# Side-chain recognition between a minibinder and an AhpD-family protein

The target was the alkylhydroperoxidase-like protein (AhpD family) from Arcanobacterium.

Target sequence: MCAPVKPPYIDQVLPDVYNAMEGVATALGKAYDETGLPRTIVELAYLRASQLNGCATCLSVHVPRALSVGVTQRQIDILPTWRHSQRVFTDQERIAIRLAETITRLPEEADYHQLIGEALEFFTQEQLVALEWGIISINAFNRVSVVSQHPTRRYPKQ

Starting binder sequence: NIDFEDDYAQYLYGRILYFYARGTIDDEQYASYMAQLLAYAESDDDDDDDLLDDIWDALSQYFF

Here is the predicted structure of the unmutated complex.
């Protein structure tokens, strides 16, 4: 068997392809502002998708960012087990986390009509679509970092 | 172009080049981050990871 090679950083080897992905991120930032989708909601969804995809690099970026926009440390600590928590997340936050899980996992048995119907009780159509695009996009960025084996911040931020 | 033995330093070098090429960071930021990387590379102390984390903190605001 050949010795394993170091995975290339796909974002650095083909930077023009990666730059096109960053264009999506720029458009999303504008959409979050224009729709009024709260950044706490966005960051919770990003954290959950990143947990599910095992993206340590993404968590190293997004945990501090989530804190800076108002996600609490208690919410972050409990997020991996959010379904069994009480009084940690609002109903709007819980729907966003469910969307993050469903769009990340794409389970065969998912009922999107029911899930979207529930989500529209807590979001405008425009907010929901921005959130869905955000989750799709963080999943792509998660995969860039994981397949590239990007490093993380070496020490926990203090 | 520079080859670093440390994968973390090498990764940050690529991020600096990427953000500089896009105009996300300016000439002064580029020079400062490169000076920090070169100081790390010249150090005989393997525990100078604080220099790399400082660069990470400065650049991570521009990460998705």
């Amino acid at each position: 068997m050949c010795a394993p090679v170091k995975p290339p950083y796909i974002d650095q080897v083909l930077p023009d392809v990666y730059n096109a992905m960053e264009g999506v991120a720029t458009a999303l930032g504008k959409a979050y502002d224009e729709t009024g989708l709260p950044r706490t909601i966005v960051e919770l969804a990003y954290l959950r998708a990143s947990q599910l995809n095992g993206c340590a690099t993404c968590l190293s970026v997004h945990v501090p960012r989530a804190l800076s926009v108002g996600v609490t440390q208690r919410q972050i600590d409990i997020l991996p087990t959010w379904r069994h928590s009480q009084r940690v997340f609002t109903d709007q936050e819980r729907i966003a986390i469910r969307l993050a899980e469903t769009i990340t996992r794409l389970p065969e048995e998912a009922d999107y009509h029911q899930l979207i119907g529930e989500a529209l009780e807590f979001f405008t159509q425009e907010q929901l679509v921005a959130l869905e695009w955000g989750i799709i996009s963080i999943n792509a960025f998660n995969r860039v970092s994981v397949v590239s084996q990007h490093p993380t911040r070496r020490y926990p931020k203090q | 172009n520079i080859d670093f033995e440390d994968d973390y330093a090498q990764y940050l070098y690529g991020r600096i080049l990427y953000f500089y090429a896009r105009g996300t960071i300016d000439d002064e930021q580029y020079a400062s981050y490169m000076a920090q990387l070169l100081a790390y590379a010249e150090s005989d102390d393997d525990d100078d990871d604080d220099l790399l984390d400082d660069i990470w903190d400065a650049l991570s605001q521009y990460f998705f």

All structures and all effects on binding described here were computed, not measured.

## Variant 1

Asp6→Asn/Asp26→Asn/Trp56→Phe was predicted to be harmless, and the starting design remained the template. In the binder's third helix, Phe56 lay against target Ser60, Val61 and Arg153 as tryptophan had, exchanging Thr152 for Thr57. Asn6, in a loop, gave up a salt bridge to target Arg154, while position 26 stayed clear of the target. A smaller ring and the loss of this ion pair could evidently be accommodated together.

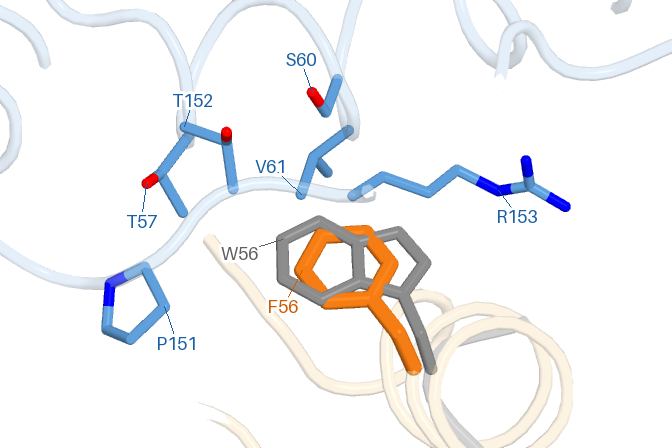
Trp56→Phe near target Ser60, Val61 and Arg153, with the old side chain gray, the new one orange and target residues blue. The close-ups each come from a single predicted structure, whose polar contacts are dashed; the description keeps to bonds found in a majority of the models.

## Variant 2

Gly14→Asn/Leu17→Ala/Asp26→Asn/Leu59→Ile ranked lower than the template. Asn14, in the first helix, hydrogen-bonded to target Gln12, but binder Tyr11 lost its backbone bond to that residue. The other changed positions made no lasting target contact. The new side chain may have disturbed the seating of the helix, or the leucine replacements may have affected the binder's own packing.

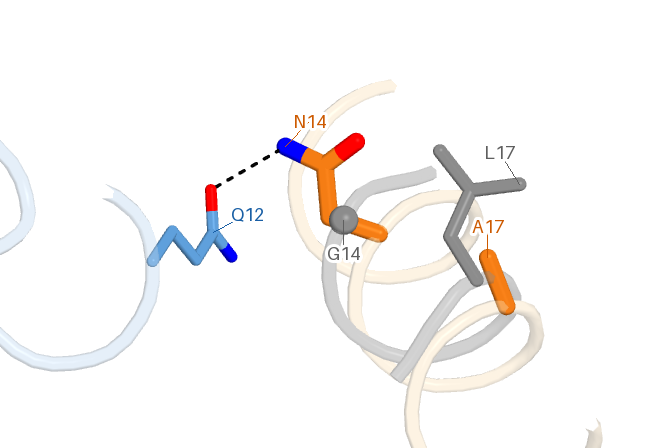
Gly14→Asn and Leu17→Ala, shown with target Gln12.

## Variant 3

Tyr18→Trp/Leu52→Phe/Asp53→Ile/Phe64→Trp was predicted to be severely damaging. In the third helix, Asp53 had formed a salt bridge with target Arg153 and hydrogen bonds to the backbone of Arg154 and Tyr155. Isoleucine, which has no polar side-chain atoms, kept none of these, and Phe52 made no lasting contact either. At the C-terminus, Trp64 bonded to target Glu22 but left Leu28 and Ser137, while Trp18 spread over target Tyr18, Asn19 and Glu22. The larger rings apparently did not make up for the lost polar anchor.

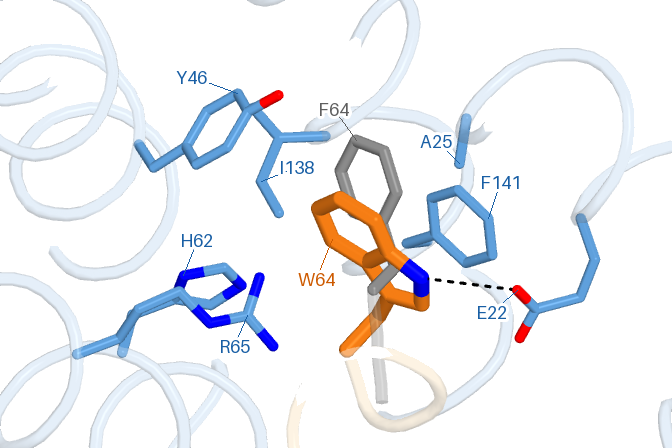
Phe64→Trp among target Glu22, Ala25, Tyr46, Ile138 and Phe141.

## Variant 4

Asp7→Trp/Tyr11→Glu/Asp53→Glu ranked far lower. No reliable pose emerged, so the new contacts could not be interpreted. In the template, Asp7 had paired with target Lys6, Tyr11 had rested against target Tyr9, His150 and Pro151, and Asp53 had held target Arg153. Altering these attachments together may have left too little to position the binder.

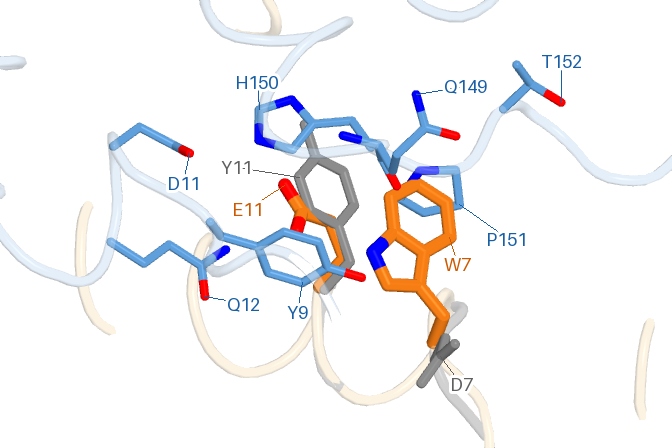
Tyr11→Glu and Asp7→Trp, laid onto the template's pose, near target Tyr9, Asp11, His150 and Pro151.

## Variant 5

Tyr11→Trp/Trp56→Phe/Phe64→His was predicted to be tolerated, without displacing the template. Trp11 preserved the tyrosine's contacts and also reached target Thr57, and Phe56 again met target Ser60, Val61 and Arg153. Phe64 had occupied a largely hydrophobic site formed by target Ala25, Leu28, Tyr46, Ser137, Ile138 and Phe141. Histidine retained Ala25 and Phe141 and hydrogen-bonded to target Glu22 and His62, suggesting that polar bonds could stand in for some nonpolar burial.

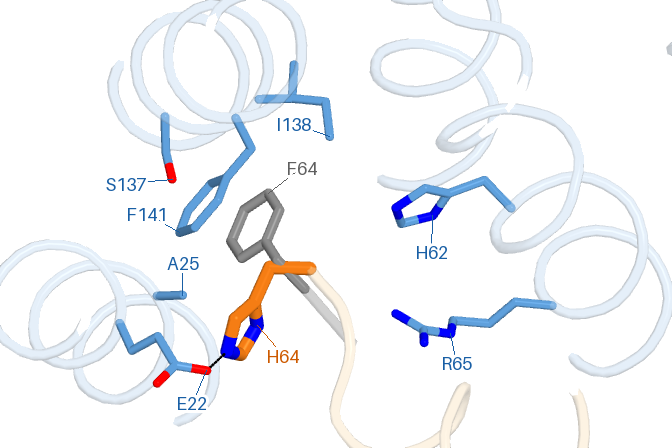
Phe64→His beside target Glu22, Ala25, His62 and Phe141.

## Variant 6

A large drop in rank followed Arg15→Lys/Leu52→Gly/Trp56→Ala/Phe64→Ile, and the pose shifted. Ala56 touched only target Arg153, abandoning the Ser60 and Val61 surface that either aromatic ring had covered. Lys15, in the first helix, lacked the arginine's salt bridge to target Asp11. Ile64 stayed in the hydrophobic site but lost the backbone bond to target Arg65. Removing the ring at 56 was a plausible cause, although glycine at 52 could also have destabilized the helix.

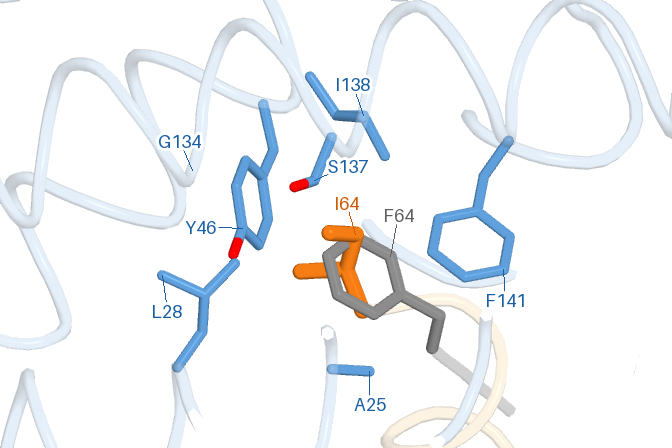
Phe64→Ile among target Leu28, Tyr46, Ser137, Ile138 and Phe141.

## Variant 7

Asp6→Glu/Tyr11→Asp/Tyr18→Phe/Phe64→Trp was predicted to be very harmful. Asp11 of the binder lost contact with target His150 and brought its negative charge close to the target's own Asp11, where repulsion would be expected. Trp64 kept target Ile138 and Phe141 but left Ala25, Leu28 and Tyr46, as though too bulky to sit like phenylalanine. Glu6 preserved the salt bridge to target Arg154, whereas Phe18, lacking a hydroxyl, no longer bonded to target Asn19.

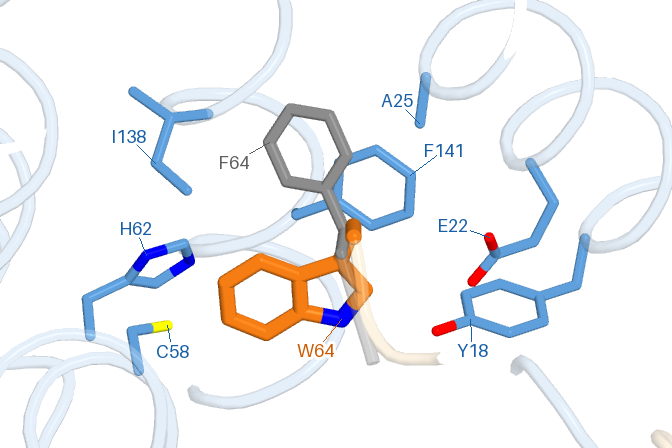
Phe64→Trp near target Cys58, His62, Ile138 and Phe141.

## Variant 8

Tyr11→Trp/Leu52→Met/Gln61→Glu ranked below the template. Trp11 kept the existing contacts and added a hydrogen bond to target His150. Met52 lost a marginal contact with target Arg154, and Glu61 only grazed target Arg65. Elsewhere, binder Arg15 lost its bond to target Tyr18, and Phe64 withdrew from target Leu28. Since Trp11 had been tolerated in variant 5, the other changes were likelier causes, but the contacts offered no clear explanation.

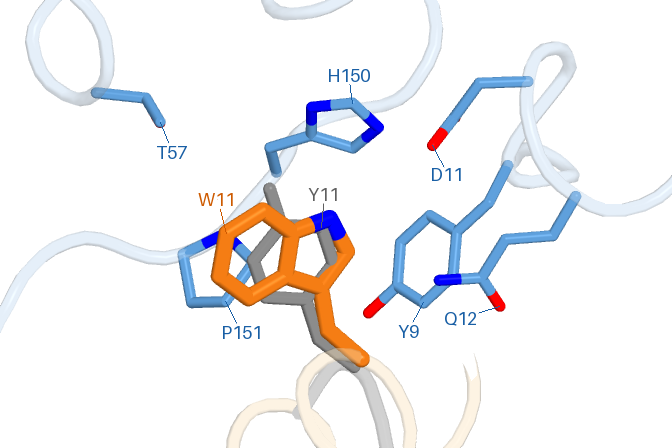
Tyr11→Trp beside target Tyr9, His150 and Pro151.

## Variant 9

Asp6→Leu/Arg22→Asn/Asp49→Val/Ser60→Arg was predicted to be highly damaging. Both aspartates had formed salt bridges with target Arg154, and neither nonpolar replacement could do so. Binder Asp53 also lost its bonds to the neighboring target backbone. Asn22 merely brushed target Asn19, while Arg60 kept the backbone bond to target Arg65 and reached Pro64. Variant 1 had withstood the loss of the bridge from position 6, so leaving Arg154 without either acidic partner may have mattered more.

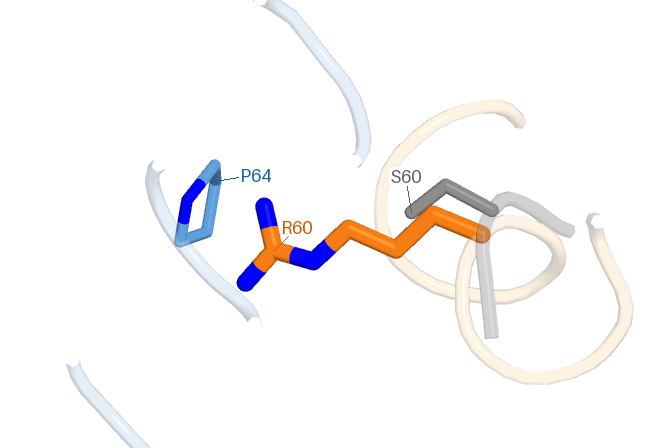
Ser60→Arg beside target Pro64.

## Variant 10

With Tyr18→Phe/Arg22→Tyr/Leu52→Glu/Phe64→Leu, the design ranked lower. Along the first helix, Phe18 and Tyr22 covered more of the target around Pro15, and Tyr22 bonded to target Asp16, but neither retained a hydrogen bond to target Asn19. Leu64 kept most of the phenylalanine's contacts. Glu52 scarcely reached target Arg154, and binder Asp49 lost its salt bridge there. The added surface seemed not to offset the polar losses.

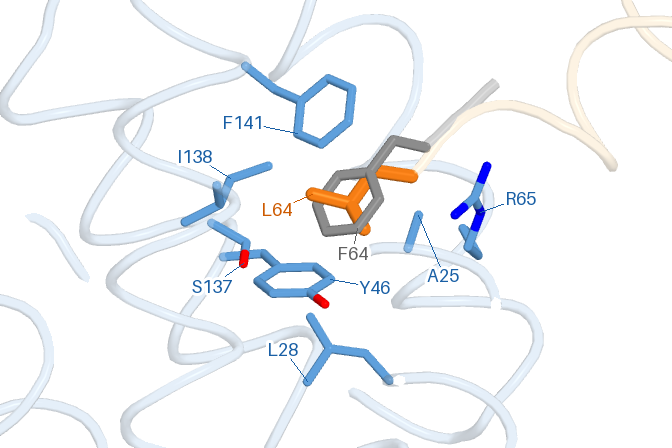
Phe64→Leu among target Ala25, Tyr46, Ile138 and Phe141.

## Variant 11

Asp53→Val/Asp57→Tyr/Phe64→Met ranked far below the template. The two aspartates, a helical turn apart, had both paired with target Arg153. Val53 lay against target Arg154, Tyr155 and Pro156 without hydrogen bonding, and Tyr57 hardly met Arg153. Met64 remained in the hydrophobic site, though without target Leu28. The loss of polar partners for this basic target loop was the most plausible explanation.

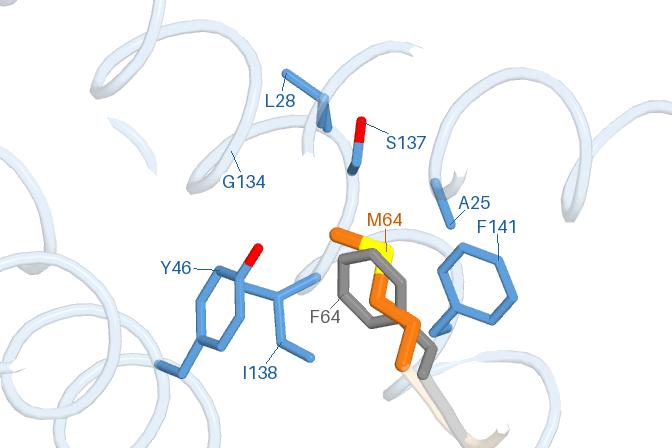
Phe64→Met among target Ala25, Tyr46, Ser137, Ile138 and Phe141.

## Variant 12

Phe19→Tyr/Asp53→Asn/Phe64→His was predicted to be helpful and became the new template. Asn53 surrendered the salt bridge to target Arg153, which still had binder Asp57 as a partner, but kept a hydrogen bond to the Arg154 backbone. A short polar side chain thus seemed sufficient at 53. His64 bonded to target Glu22 and His62 as in variant 5. Binder Tyr18 also gained a bond to Glu22, and Tyr19 came just within reach of it. This polar cluster may have contributed, although no single change could be credited.

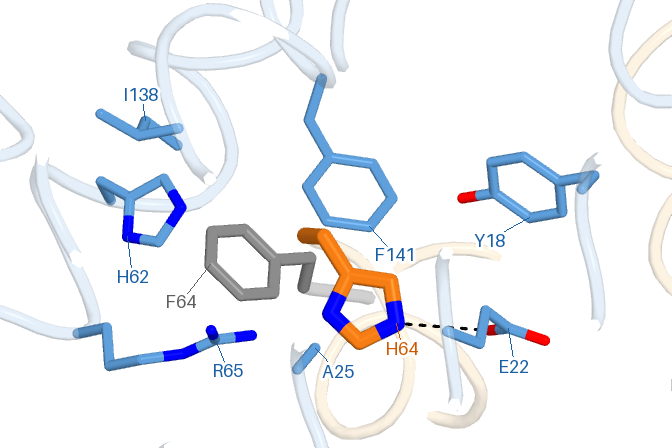
Phe64→His with target Glu22, Ala25, His62 and Phe141.

## Variant 13

Tyr8→Leu/Arg15→Val/Glu42→Ala/Phe63→Met ranked higher than the new template and replaced it, carrying forward the changes of variant 12. Leu8, in the first helix, kept the contacts with target Pro151 and Arg154 but not Arg153. Near the C-terminus, Met63 met target Val61 as phenylalanine had, and Ala42 lay away from the interface. Val15 gave up the arginine's bonds to target Asp11 and Tyr18, which were evidently dispensable here. Meanwhile, binder Tyr19 bonded to target Glu22, and Arg22 regained a bond to target Asn19 that it had lost in variant 12. The shorter side chains may have let the helix settle more favorably.

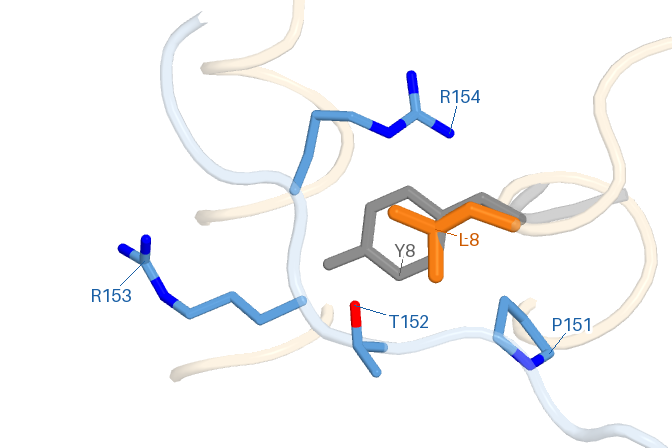
Tyr8→Leu beside target Pro151, Arg153 and Arg154.

## Variant 14

Asp6→Leu/Leu52→Lys/Trp56→Phe/Met63→Phe was predicted to be strongly harmful. Leu6 lost the salt bridge to target Arg154, and although binder Glu5 formed one instead, Lys52 placed a positive charge beside that arginine. Phe56 no longer reached target Ser60, and Phe63 reproduced the methionine's contacts. Both phenylalanines had been accommodated earlier, which pointed to the less complementary surroundings of Arg154.

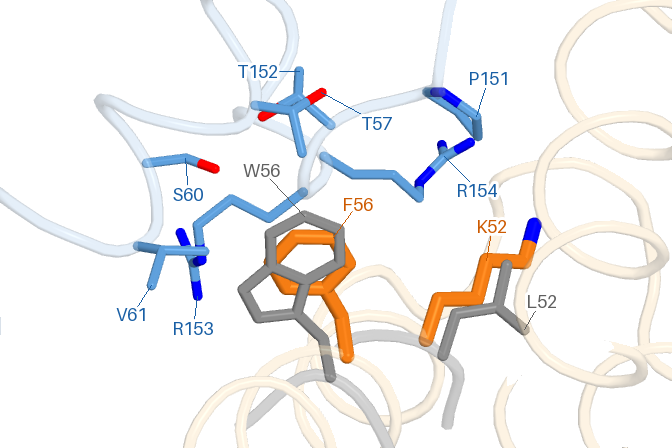
Trp56→Phe and Leu52→Lys near target Val61, Thr152, Arg153 and Arg154.

## Variant 15

Tyr18→His/Arg22→Asn/Ser60→Ala left the ranking essentially unchanged, and the template was kept. His18 covered less surface but still bonded to target Glu22, although binder His64 no longer did. Asn22 maintained the bond to target Asn19 without the salt bridge that arginine had been making to Asp16. Ala60 preserved the bond to target Arg65, which involved the backbone. Smaller residues appeared adequate where these hydrogen bonds survived.

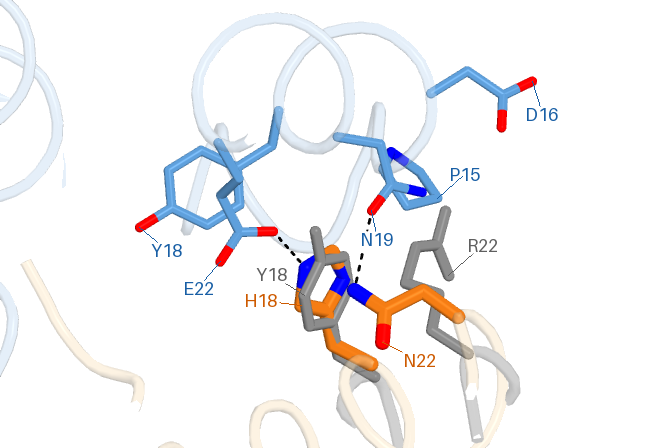
Tyr18→His and Arg22→Asn facing target Asp16, Tyr18, Asn19 and Glu22.

## Variant 16

Asp6→Tyr/Asp7→Glu/Leu8→Ile/Leu52→Ala was predicted to be damaging. Tyr6 lost the ion pair with target Arg154. The longer Glu7 touched target Lys6 and bonded to Tyr9 but formed no salt bridge. Ile8 and Ala52 matched their predecessors' contacts, while binder Arg22 lost its bond to target Asn19. Losing the neighboring ion pairs together may have loosened the start of the first helix.

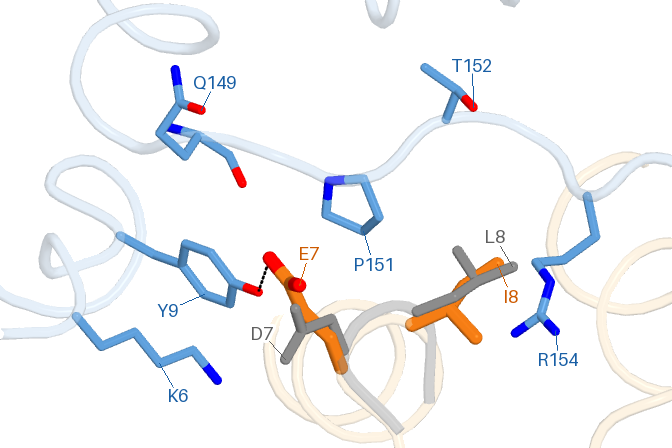
Asp7→Glu and Leu8→Ile near target Lys6, Tyr9, Pro151 and Arg154.

## Variant 17

Gly14→Arg/Arg22→Leu/Tyr40→Asn/Leu52→Glu ranked much lower. Leu22 could not reproduce the arginine's bonds to target Asp16 and Asn19. Arg14 pressed against target Gln12 and, as in variant 2, binder Tyr11 lost its backbone bond there, suggesting crowding. Binder Tyr18 also lost its bond to target Glu22. Asn40, in the second helix, made no lasting contact, and a new salt bridge from Glu52 to target Arg154 did not rescue the variant.

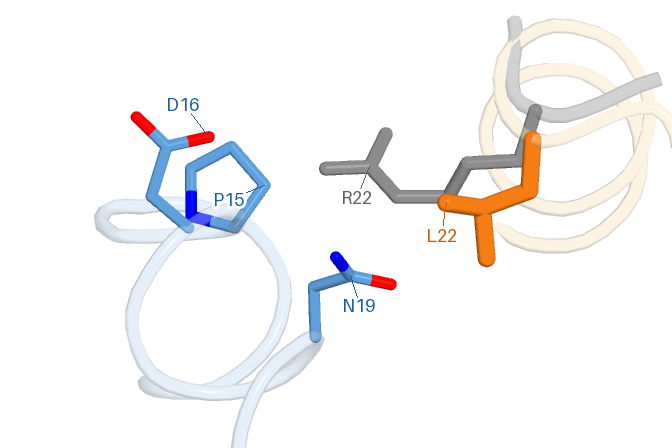
Arg22→Leu facing target Pro15, Asp16 and Asn19.

## What the predictions favored

The best design was variant 13, which ranked above the starting design and had a confidently predicted interface.

Final binder sequence: NIDFEDDLAQYLYGVILYYYARGTIDDEQYASYMAQLLAYAASDDDDDDDLLNDIWDALSQYMH

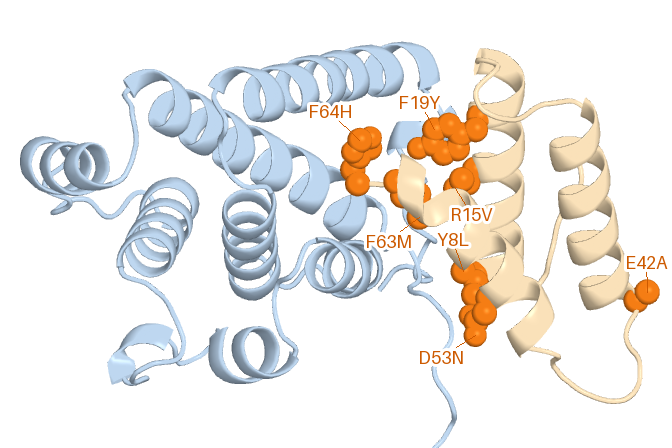
The whole final complex, with the target pale blue, the binder pale orange and side chains differing from the start as orange spheres.

Because changes always came in groups, the preferences at individual positions remained inferences. At the target's Arg153–Arg154 loop, the predictions favored aspartates at binder positions 49 and 57 and a short hydrogen-bonding residue, Asn or Asp, at 53. Position 6 suited Asp and tolerated Asn, and Asp7 complemented target Lys6.

Aromatic rings were favored at 11, against target Tyr9, His150 and Pro151, and at 56, against target Ser60 and Val61. Leucine served at 8 and methionine at 63. Facing target Asn19 and Glu22, the predictions favored hydrogen-bonding side chains: Tyr or His at 18, Tyr at 19, and Arg or Asn at 22. The terminal position 64 suited Phe in the hydrophobic site or His bonded to Glu22.

The features to avoid were those found only in lower-ranking variants: nonpolar residues at 6, 49 or 53, an acid at 11, alanine at 56, and tryptophan or an aliphatic residue at 64. The same held for every replacement tried for Gly14 or Leu52, including a lysine beside target Arg154, even though both original residues made little contact with the target.